The starting design is an antibody Fv that sits against the strands of RaiA, a ribosome-associated translation inhibitor from Betaproteobacteria, with one VH loop reaching onto a neighbouring helix.

Target sequence: MKTPLHLRFRGFEPSESLTQIAVEQARRLEAFAGEFMACRVSIEQLQKHQHQGRPYGVSIDITLPGYELAVNRQQHEDVYIAMRDAFAAMHRQLETVVEKRRGQIKFRQQASPAAESNPQAH

Starting design: VH: QVQLKESGPGLVAPSQSLSITCTVSGFSLRGKAIHWVRQPPGKGLEWLGVIYGMDTTTYNSALMSRLSINRDNSKSQVFLKLNSLQTDDTAIYYCARKAEGSEWYFAYWGQGTLVTVSA VL: DIQMTQSPASLSASVGETVTITCRASENIEGDLAWYQHKQGKSPQLLVYNADNLAEGVPSRFSGSGSGTQFSLKINSLQPEDFGSYYCQHYFSFPPTFGGGTKLEIK

The two are predicted to dock like this:
């Protein structure tokens, strides 16, 4: 991965296995969407509710040219599932970015010359 | 030049809703994140929330039941709405933008707009 | 949330003096700290990011230092335009939070 991954752990000890997964998943996102300017992944063990286990939350923030994206804390009791869900959600946002970049080059349907074109829903 | 400018109602009664508009210029709003921060009189700065490029929003947990942030990219505008106003919602409200490619520190700020919630 | 404790709350100094403002984080935030100058009637202005990097256009008499939980902003040879309030802010984790501020008054 060309852009350094900024990986954070809160509420539990850093894990080599989680680190390796986060690095690999971030690398795959960058290969798909192009070079990132910044990439942050936060993994935290959340406060226990009285009758429940302590779930994990995973958040992702990515900056790339023209876009600043985030996936809010994806929660699950299994940290590997929380990771999977967060990276899948970010991948969906990046798919939309790639599509909009192609649409901006080709489509500009009568859109302003300023840069970006007509709005696209997510 | 990157510029942000807030426009708000000035004076609002308690229990009503506040709407503030941040108008941006010098960059395309589409795809960009815009943050909101306020400063109550005699107090420090309080981060309120953010809207990201694909309209994901994140709010200060103390306010999230009353707060929403939306945007209209074609008008270069971001909107803050705060419901069920209380007198301690009196503050100067700012919109802000981080530096390109940076983390959550803010290189660009609007001039601020004072909103007074009077009993 | 990470609490930022700033001290002193206010301070007075003469032009030409050197002052230091401190900021303590309730958790290790590594170097993810910014400093802002906020003059009455104006918007906040970024002074320092990443604990010790000066923002563009900031005079070299300002300097930031620290890591972990203890941080400082130092202003050498204080100038009349330096009066106002100063805030630290972490961005280590969500949500970003600010210190309570330091009001700097020129004697």
């Amino acid at each position: 991965m060309k852009t350094p991954l900024h990986l954070r752990f809160r509420g539990f000890e850093p894990s080599e296995s989680l680190t390796q997964i986060a690095v690999e998943q971030a690398r795959r996102l960058e290969a798909f969407a192009g070079e990132f300017m910044a990439c942050r992944v936060s993994i935290e063990q959340l406060q226990k509710h009285q009758h429940q286990g302590r779930p994990y939350g995973v958040s992702i923030d990515i900056t790339l040219p023209g876009y600043e994206l985030a996936v809010n804390r994806q929660q699950h009791e299994d940290v590997y599932i929380a990771m999977r869900d967060a990276f899948a959600a970010m991948h969906r946002q990046l798919e939309t970015v790639v599509e909009k970049r192609r649409g901006q080059i080709k489509f500009r349907q009568q859109a302003s010359p300023a840069a970006e074109s007509n709005p696209q829903a997510h | 030049q990157v510029q942000l400018k807030e426009s708000g109602p000035g004076l609002v009664a308690p229990s009503q809703s506040l709407s503030i508009t941040c108008t941006v210029s010098g960059f395309s709003l589409r795809g960009k994140a815009i943050h909101w921060v306020r400063q109550p009189p005699g107090k420090g700065l309080e981060w309120l929330g953010v809207i990201y490029g694909m309209d994901t929003t994140t709010y200060n947990s103390a306010l999230m039941s009353r707060l929403s942030i939306n945007r209209d990219n074609s008008k270069s505008q971001v909107f803050l709405k705060l419901n069920s106003l209380q007198t301690d919602d009196t503050a100067i409200y700012y919109c802000a933008r981080k530096a390109e490619g940076s983390e959550w520190y803010f290189a660009y700020w609007g001039q601020g707009t004072l909103v007074t919630v009077s009993a | 949330d990470i609490q930022m404790t700033q001290s002193p709350a206010s301070l007075s100094a003469s032009v030409g003096e050197t002052v230091t403002i401190t900021c303590r984080a309730s958790e290790n935030i590594e170097g993810d700290l910014a400093w802002y100058q906020h003059k009455q009637g104006k918007s906040p202005q970024l002074l320092v990011y990443n604990a010790d990097n000066l923002a563009e256009g900031v005079p070299s008499r300002f300097s930031g230092s620290g890591s972990g939980t203890q941080f400082s902003l130092k202003i050498n040879s204080l100038q009349p335009e330096d009066f106002g309030s100063y805030y630290c802010q972490h961005y280590f984790s969500f949500p970003p939070t600010f210190g309570g501020g330091t009001k700097l008054e020129i004697k």

Residues are numbered sequentially along each chain, and any without a VH or VL label belong to the target. All structures and binding changes here are computed, and none has been confirmed by measurement.

All three VH loops converge on the target's Glu68, through the backbones of VH Gly31, Ala33 and Gly53 and the side chains of VH Arg97 and Lys98. VH Met54 lies between strand and helix, while VL meets the target's Arg8, Arg10 and Arg40.

The first step mutates VH Gly31 to Glu, and the resulting binder is predicted to underperform the starting design by a wide margin. The glycine made a backbone hydrogen bond with Glu68, but the mutant cannot be placed reliably on the target. A negative side chain may be unwelcome so near Glu68, or the loop may need glycine's flexibility.

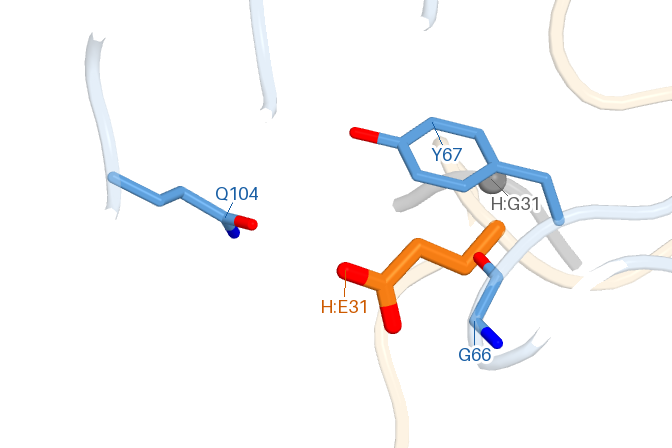
VH Gly31 to Glu, with the old side chain in gray, the new one in orange and the target's Gly66, Tyr67 and Gln104 in blue. These views use one predicted model apiece and draw its polar contacts as dashes; some don't hold up in repeat predictions, and the text doesn't count them.

The next step combines VH Ala33 to Leu, VH Gly101 to Lys and VL Phe94 to Trp. Predicted affinity decreases. VL Trp94 finds new hydrogen bonds to Asn72 and Arg73, VH Leu33 keeps the alanine's contacts with Glu68, and VH Lys101 finds no lasting partner. Elsewhere, VH Tyr52 leaves Leu69 and hydrogen bonds to Gln93 and Arg40 disappear. No single mutation can be blamed, and none is kept.

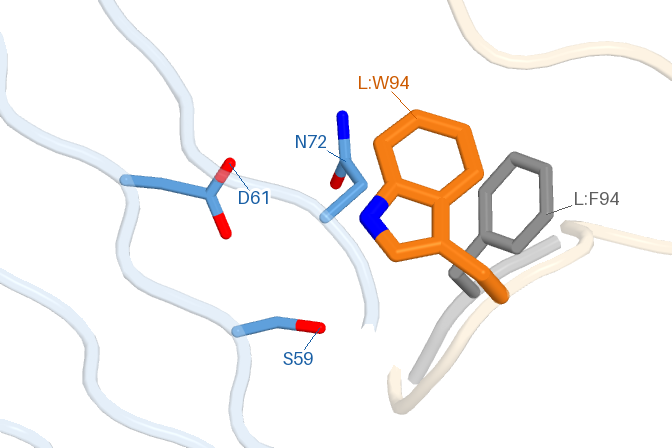
VL Phe94 to Trp, with the target's Ser59, Asp61 and Asn72.

VH Arg30 to Ser gives what is modelled as an equally effective binder. The serine only grazes Gly66 and Lys100, removing a positive charge from beside that lysine, while VH Thr56 loses its hydrogen bond to Gln93. The repulsion seems to cost little, and the arginine stays.

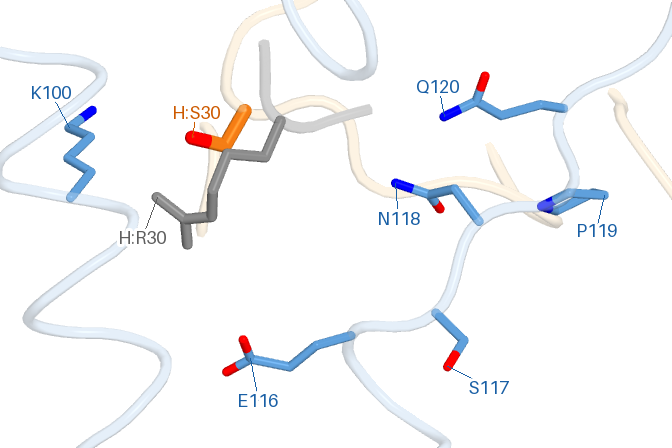
VH Arg30 to Ser, with the target's Lys100 and Glu116 through Gln120.

The binder is next changed by VH Arg30 to Asn, VH Met54 to Gln and VL Phe92 to Trp. What follows is a severe predicted impairment. VH Asn30 hardly reaches the target, and VH Gln54 gives up the methionine's contacts with Tyr67 and Thr96, perhaps because an amide suits this largely nonpolar patch poorly. VL Trp92 lacks the earlier backbone bond to Arg8, and the salt bridge from VH Arg97 to Glu68 also goes. Any of these losses could contribute.

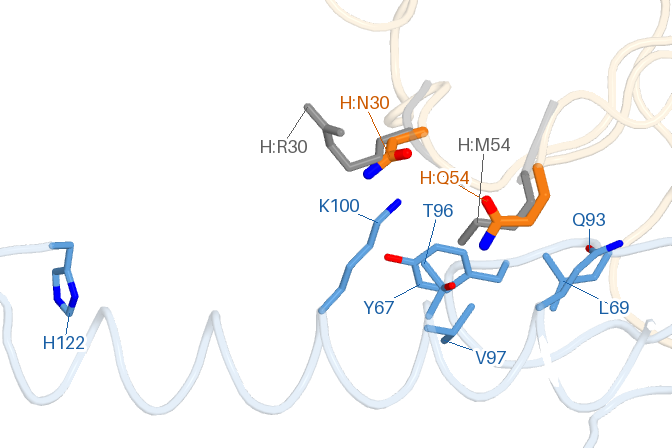
VH Met54 to Gln and Arg30 to Asn, with target residues including Tyr67, Leu69, Gln93, Thr96 and Lys100.

With VH Ala33 to Ile, the binder is expected to grip the target far worse. The residue keeps its contacts with Glu68, but its neighbours suffer: VH Lys32 leaves Gly66, and VH Tyr52 loses Asp61 and Leu69. Leucine here also coincided with the loss of Leu69, suggesting that a larger side chain crowds the surrounding loops.

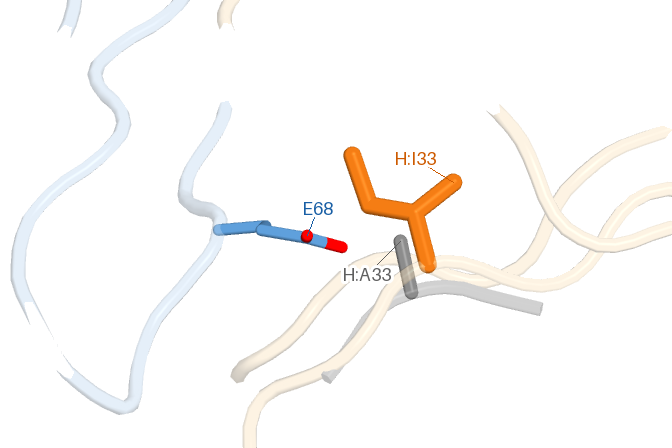
VH Ala33 to Ile, with the target's Glu68.

VH Glu100 to His is predicted to be favorable for binding. The glutamate touched Met37 but held a negative charge close to Glu68. Histidine keeps Met37, adds Thr63 and Gly66, and hydrogen bonds to Glu68 and the backbones of Leu64 and Gly66. Exchanging a repulsion for a ring that can donate hydrogen bonds plausibly explains the gain. This becomes the best design so far.

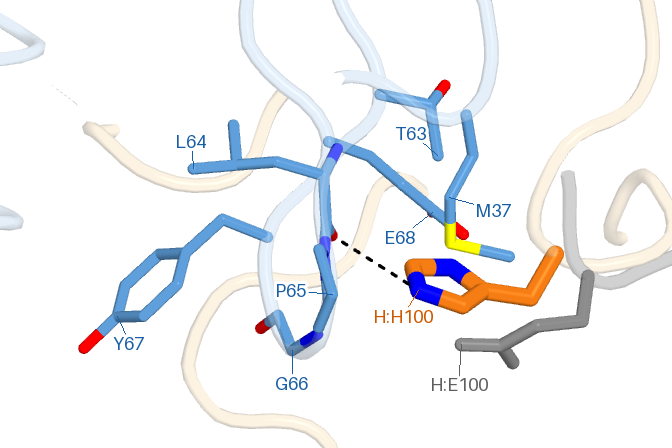
VH Glu100 to His, with the target's Met37 and Thr63 through Glu68.

Carrying VL Glu30 to Gln, the binder matches the best design so far in predicted binding. The salt bridge to Arg8 fades to a glancing contact, possibly tolerated because VL Asp32 also pairs with that arginine. The glutamate is retained.

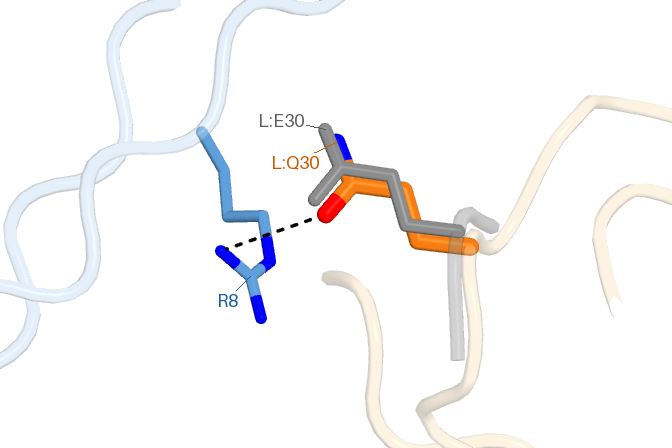
VL Glu30 to Gln, with the target's Arg8.

After VH Thr57 to Ala, VH Trp104 to Asn and VL Phe92 to Trp, computed affinity falls sharply. VH Ala57 and VL Trp92 preserve their predecessors' contacts. VH Trp104, however, lay against Arg40 and hydrogen bonded to Asp61, and the asparagine only brushes Asp61. Losing that broad ring is a likely cause, though VL Trp92 has now appeared in two much weaker predicted binders.

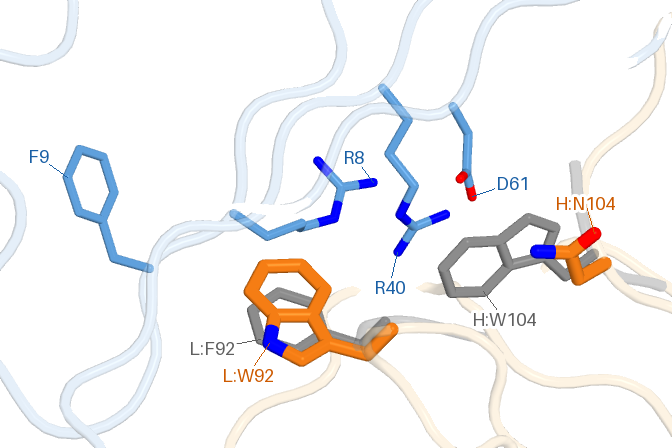
VL Phe92 to Trp and VH Trp104 to Asn, with the target's Arg8, Phe9, Arg40 and Asp61.

The variant with VH Glu103 to Leu, VH Trp104 to Phe and VL Glu30 to Asn is modelled as a much weaker binder. The original residues engaged His6, Arg40, Asp61 and Arg8, whereas none of the replacements holds a stable contact. The Fv shifts on the target, and VL Asp32 and Phe92 let go of Arg40. Removing several neighbouring anchors at once may be too much.

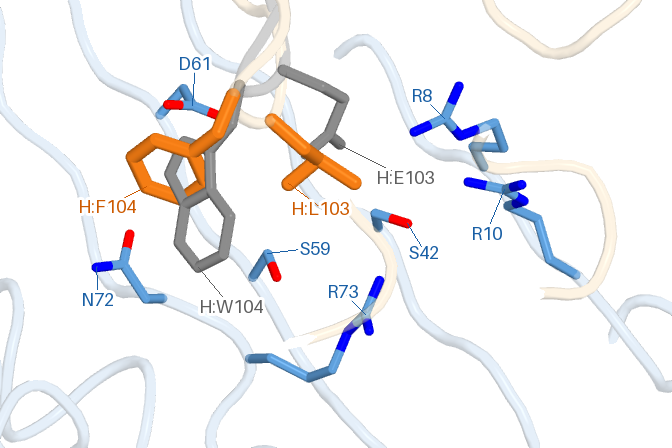
VH Glu103 to Leu and Trp104 to Phe, with the old binder laid onto the new pose near target residues including Arg8, Arg10 and Asp61.

The following step changes VH Thr56 to Asn, and the predicted result is enhanced binding. Asparagine keeps the hydrogen bond to the Ala70 backbone and drops the one to Gln93, so the contacts do not explain the gain. The mutation joins VH His100 in the best design so far.

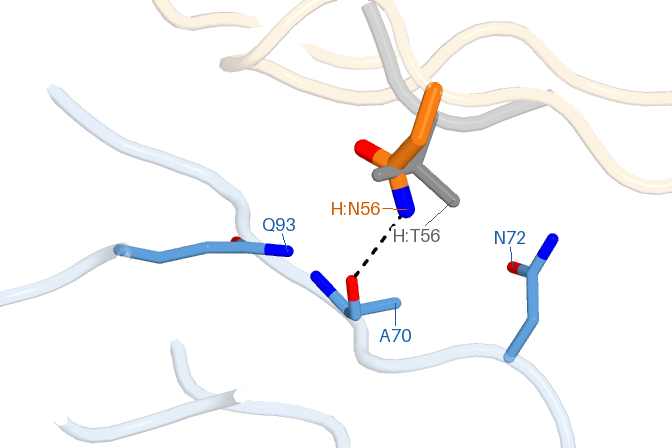
VH Thr56 to Asn, with the target's Ala70, Asn72 and Gln93.

With VL Glu30 to Gln on this new background, the modelled grip is about the same. Glutamine rests against Arg8 without the salt bridge, again suggesting that this charge is dispensable. The mutation is not kept.

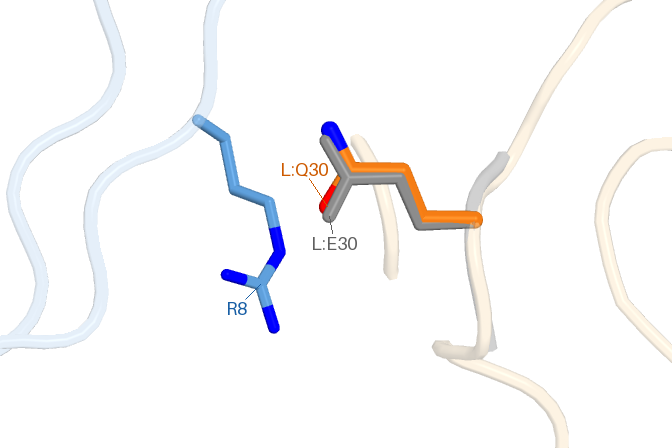
VL Glu30 to Gln, with the target's Arg8.

Together, VH Met54 to Leu, Thr58 to Asn and Glu103 to Phe are computed to favor binding. VH Leu54 keeps the methionine's contacts and adds Val97 and Lys100 on the helix. VH Asn58 rests on Asn72 where threonine made a hydrogen bond. VH Phe103 trades a hydrogen bond to His6 and a salt bridge to Arg40 for broad contact with His6, Ala38, Cys39, Arg40 and Asp61. Fuller nonpolar packing is a reasonable explanation, but the credit cannot be divided. All three are carried forward.

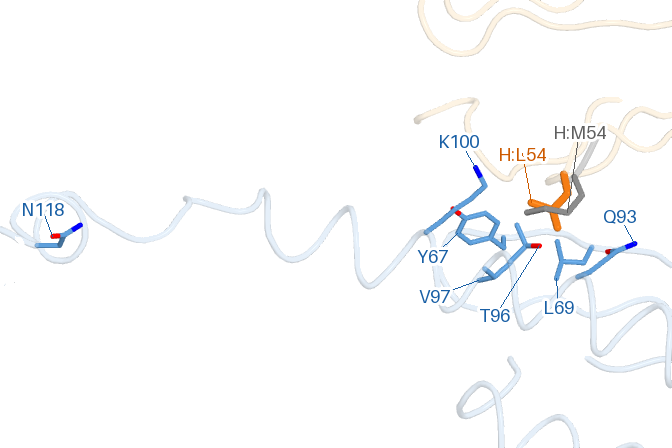
VH Met54 to Leu, with target residues including Tyr67, Leu69, Gln93, Thr96, Val97 and Lys100.

A binder carrying VH Phe103 to Trp is predicted to perform on a par with the best design so far. Tryptophan covers the same patch apart from Asp61, while VH Lys98 loses its hydrogen bond to Thr63. The larger ring appears to add nothing overall, so phenylalanine stays.

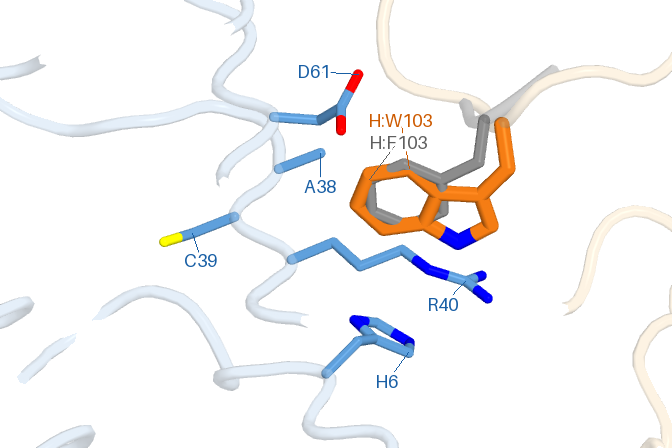
VH Phe103 to Trp, with the target's His6, Ala38, Cys39, Arg40 and Asp61.

Following VH Gly101 to Asp, expected affinity is maintained. Glycine skimmed Met37, Ala38 and Thr63, and aspartate settles against Met37 without gaining a charged partner. The glycine remains.

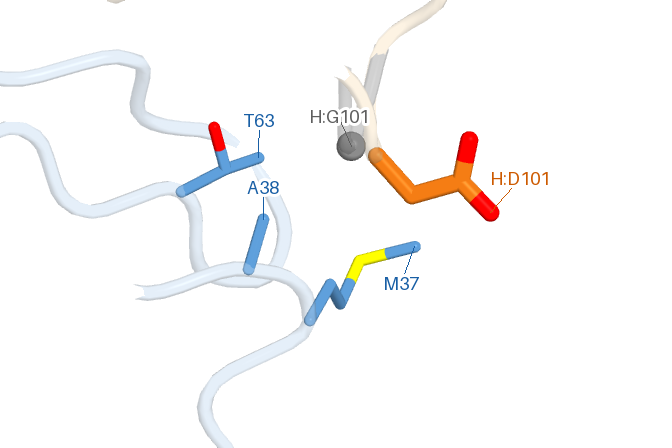
VH Gly101 to Asp, with the target's Met37, Ala38 and Thr63.

Combining VH Tyr52 to Met, VH Asn56 to Tyr and VL Tyr91 to Trp yields a far weaker predicted binder. VH Met52 extends from Ala70 to Glu68 and Leu69, and VL Trp91 keeps the backbone bond to Arg40. But VH Tyr56 loses the hydrogen bond to Ala70 that both threonine and asparagine made. The pose shifts, and contacts with Val97 and Thr63 go too. The tyrosine may be too bulky, though it is not tested alone.

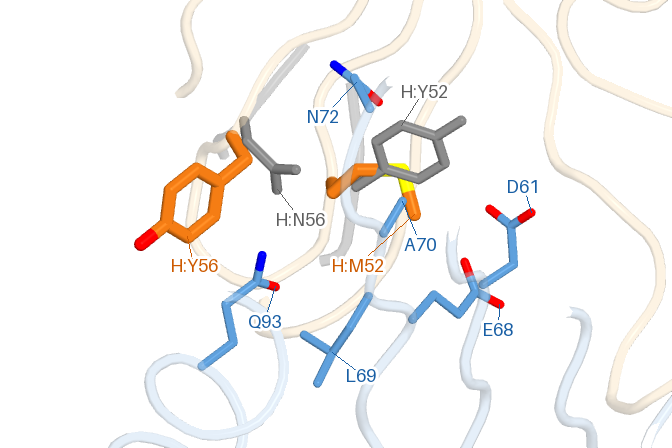
VH Tyr52 to Met and Asn56 to Tyr, with target residues including Glu68, Leu69, Ala70 and Asn72.

VH Thr57 to Ala on its own makes no net difference to predicted binding, and is not kept. Its hydrogen bond to Asn72 comes from the backbone and survives, although VL Ser93 loses one to Arg10. The earlier drop involving this mutation therefore probably came from VH Asn104, VL Trp92 or both.

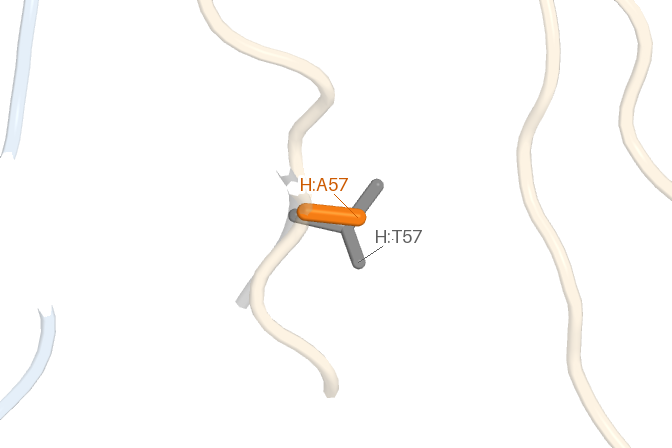
VH Thr57 to Ala, with no target residue close enough to be drawn.

The best design overall carries VH Leu54, Asn56, Asn58, His100 and Phe103, with VL unchanged. It is predicted to bind far better than the starting design, and its interface is modelled with confidence.

Final design: VH: QVQLKESGPGLVAPSQSLSITCTVSGFSLRGKAIHWVRQPPGKGLEWLGVIYGLDNTNYNSALMSRLSINRDNSKSQVFLKLNSLQTDDTAIYYCARKAHGSFWYFAYWGQGTLVTVSA VL: DIQMTQSPASLSASVGETVTITCRASENIEGDLAWYQHKQGKSPQLLVYNADNLAEGVPSRFSGSGSGTQFSLKINSLQPEDFGSYYCQHYFSFPPTFGGGTKLEIK

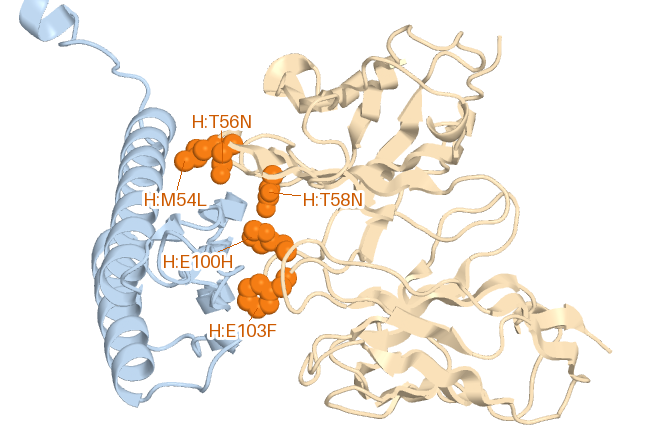
The final complex, with the target in pale blue, the binder in pale orange and the side chains that differ from the start as orange spheres.

For this target, the predictions favor a binder built around Glu68, with small residues at VH 31 and 33 making backbone hydrogen bonds, VH Arg97 and Lys98 close by, and histidine at VH 100. They also favor a nonpolar side chain at VH 54 between Leu69 and the helix, a compact polar one at VH 56 bonding to Ala70, and aromatic rings at VH 103 and 104 over Arg40 and Asp61, with tryptophan retained at 104. VL Glu27, Asp32 and residues 91 to 93 hold the target's arginines, while VH 30, 57 and 101 and VL 30 each tolerate some change.

The predictions argue against acidic residues beside Glu68, bulk at VH 33 and stripping several contacts around Arg40 at once. Glutamine at VH 54, tyrosine at VH 56 and tryptophan at VL 92 also deserve caution, though the evidence against them comes only from combined mutations.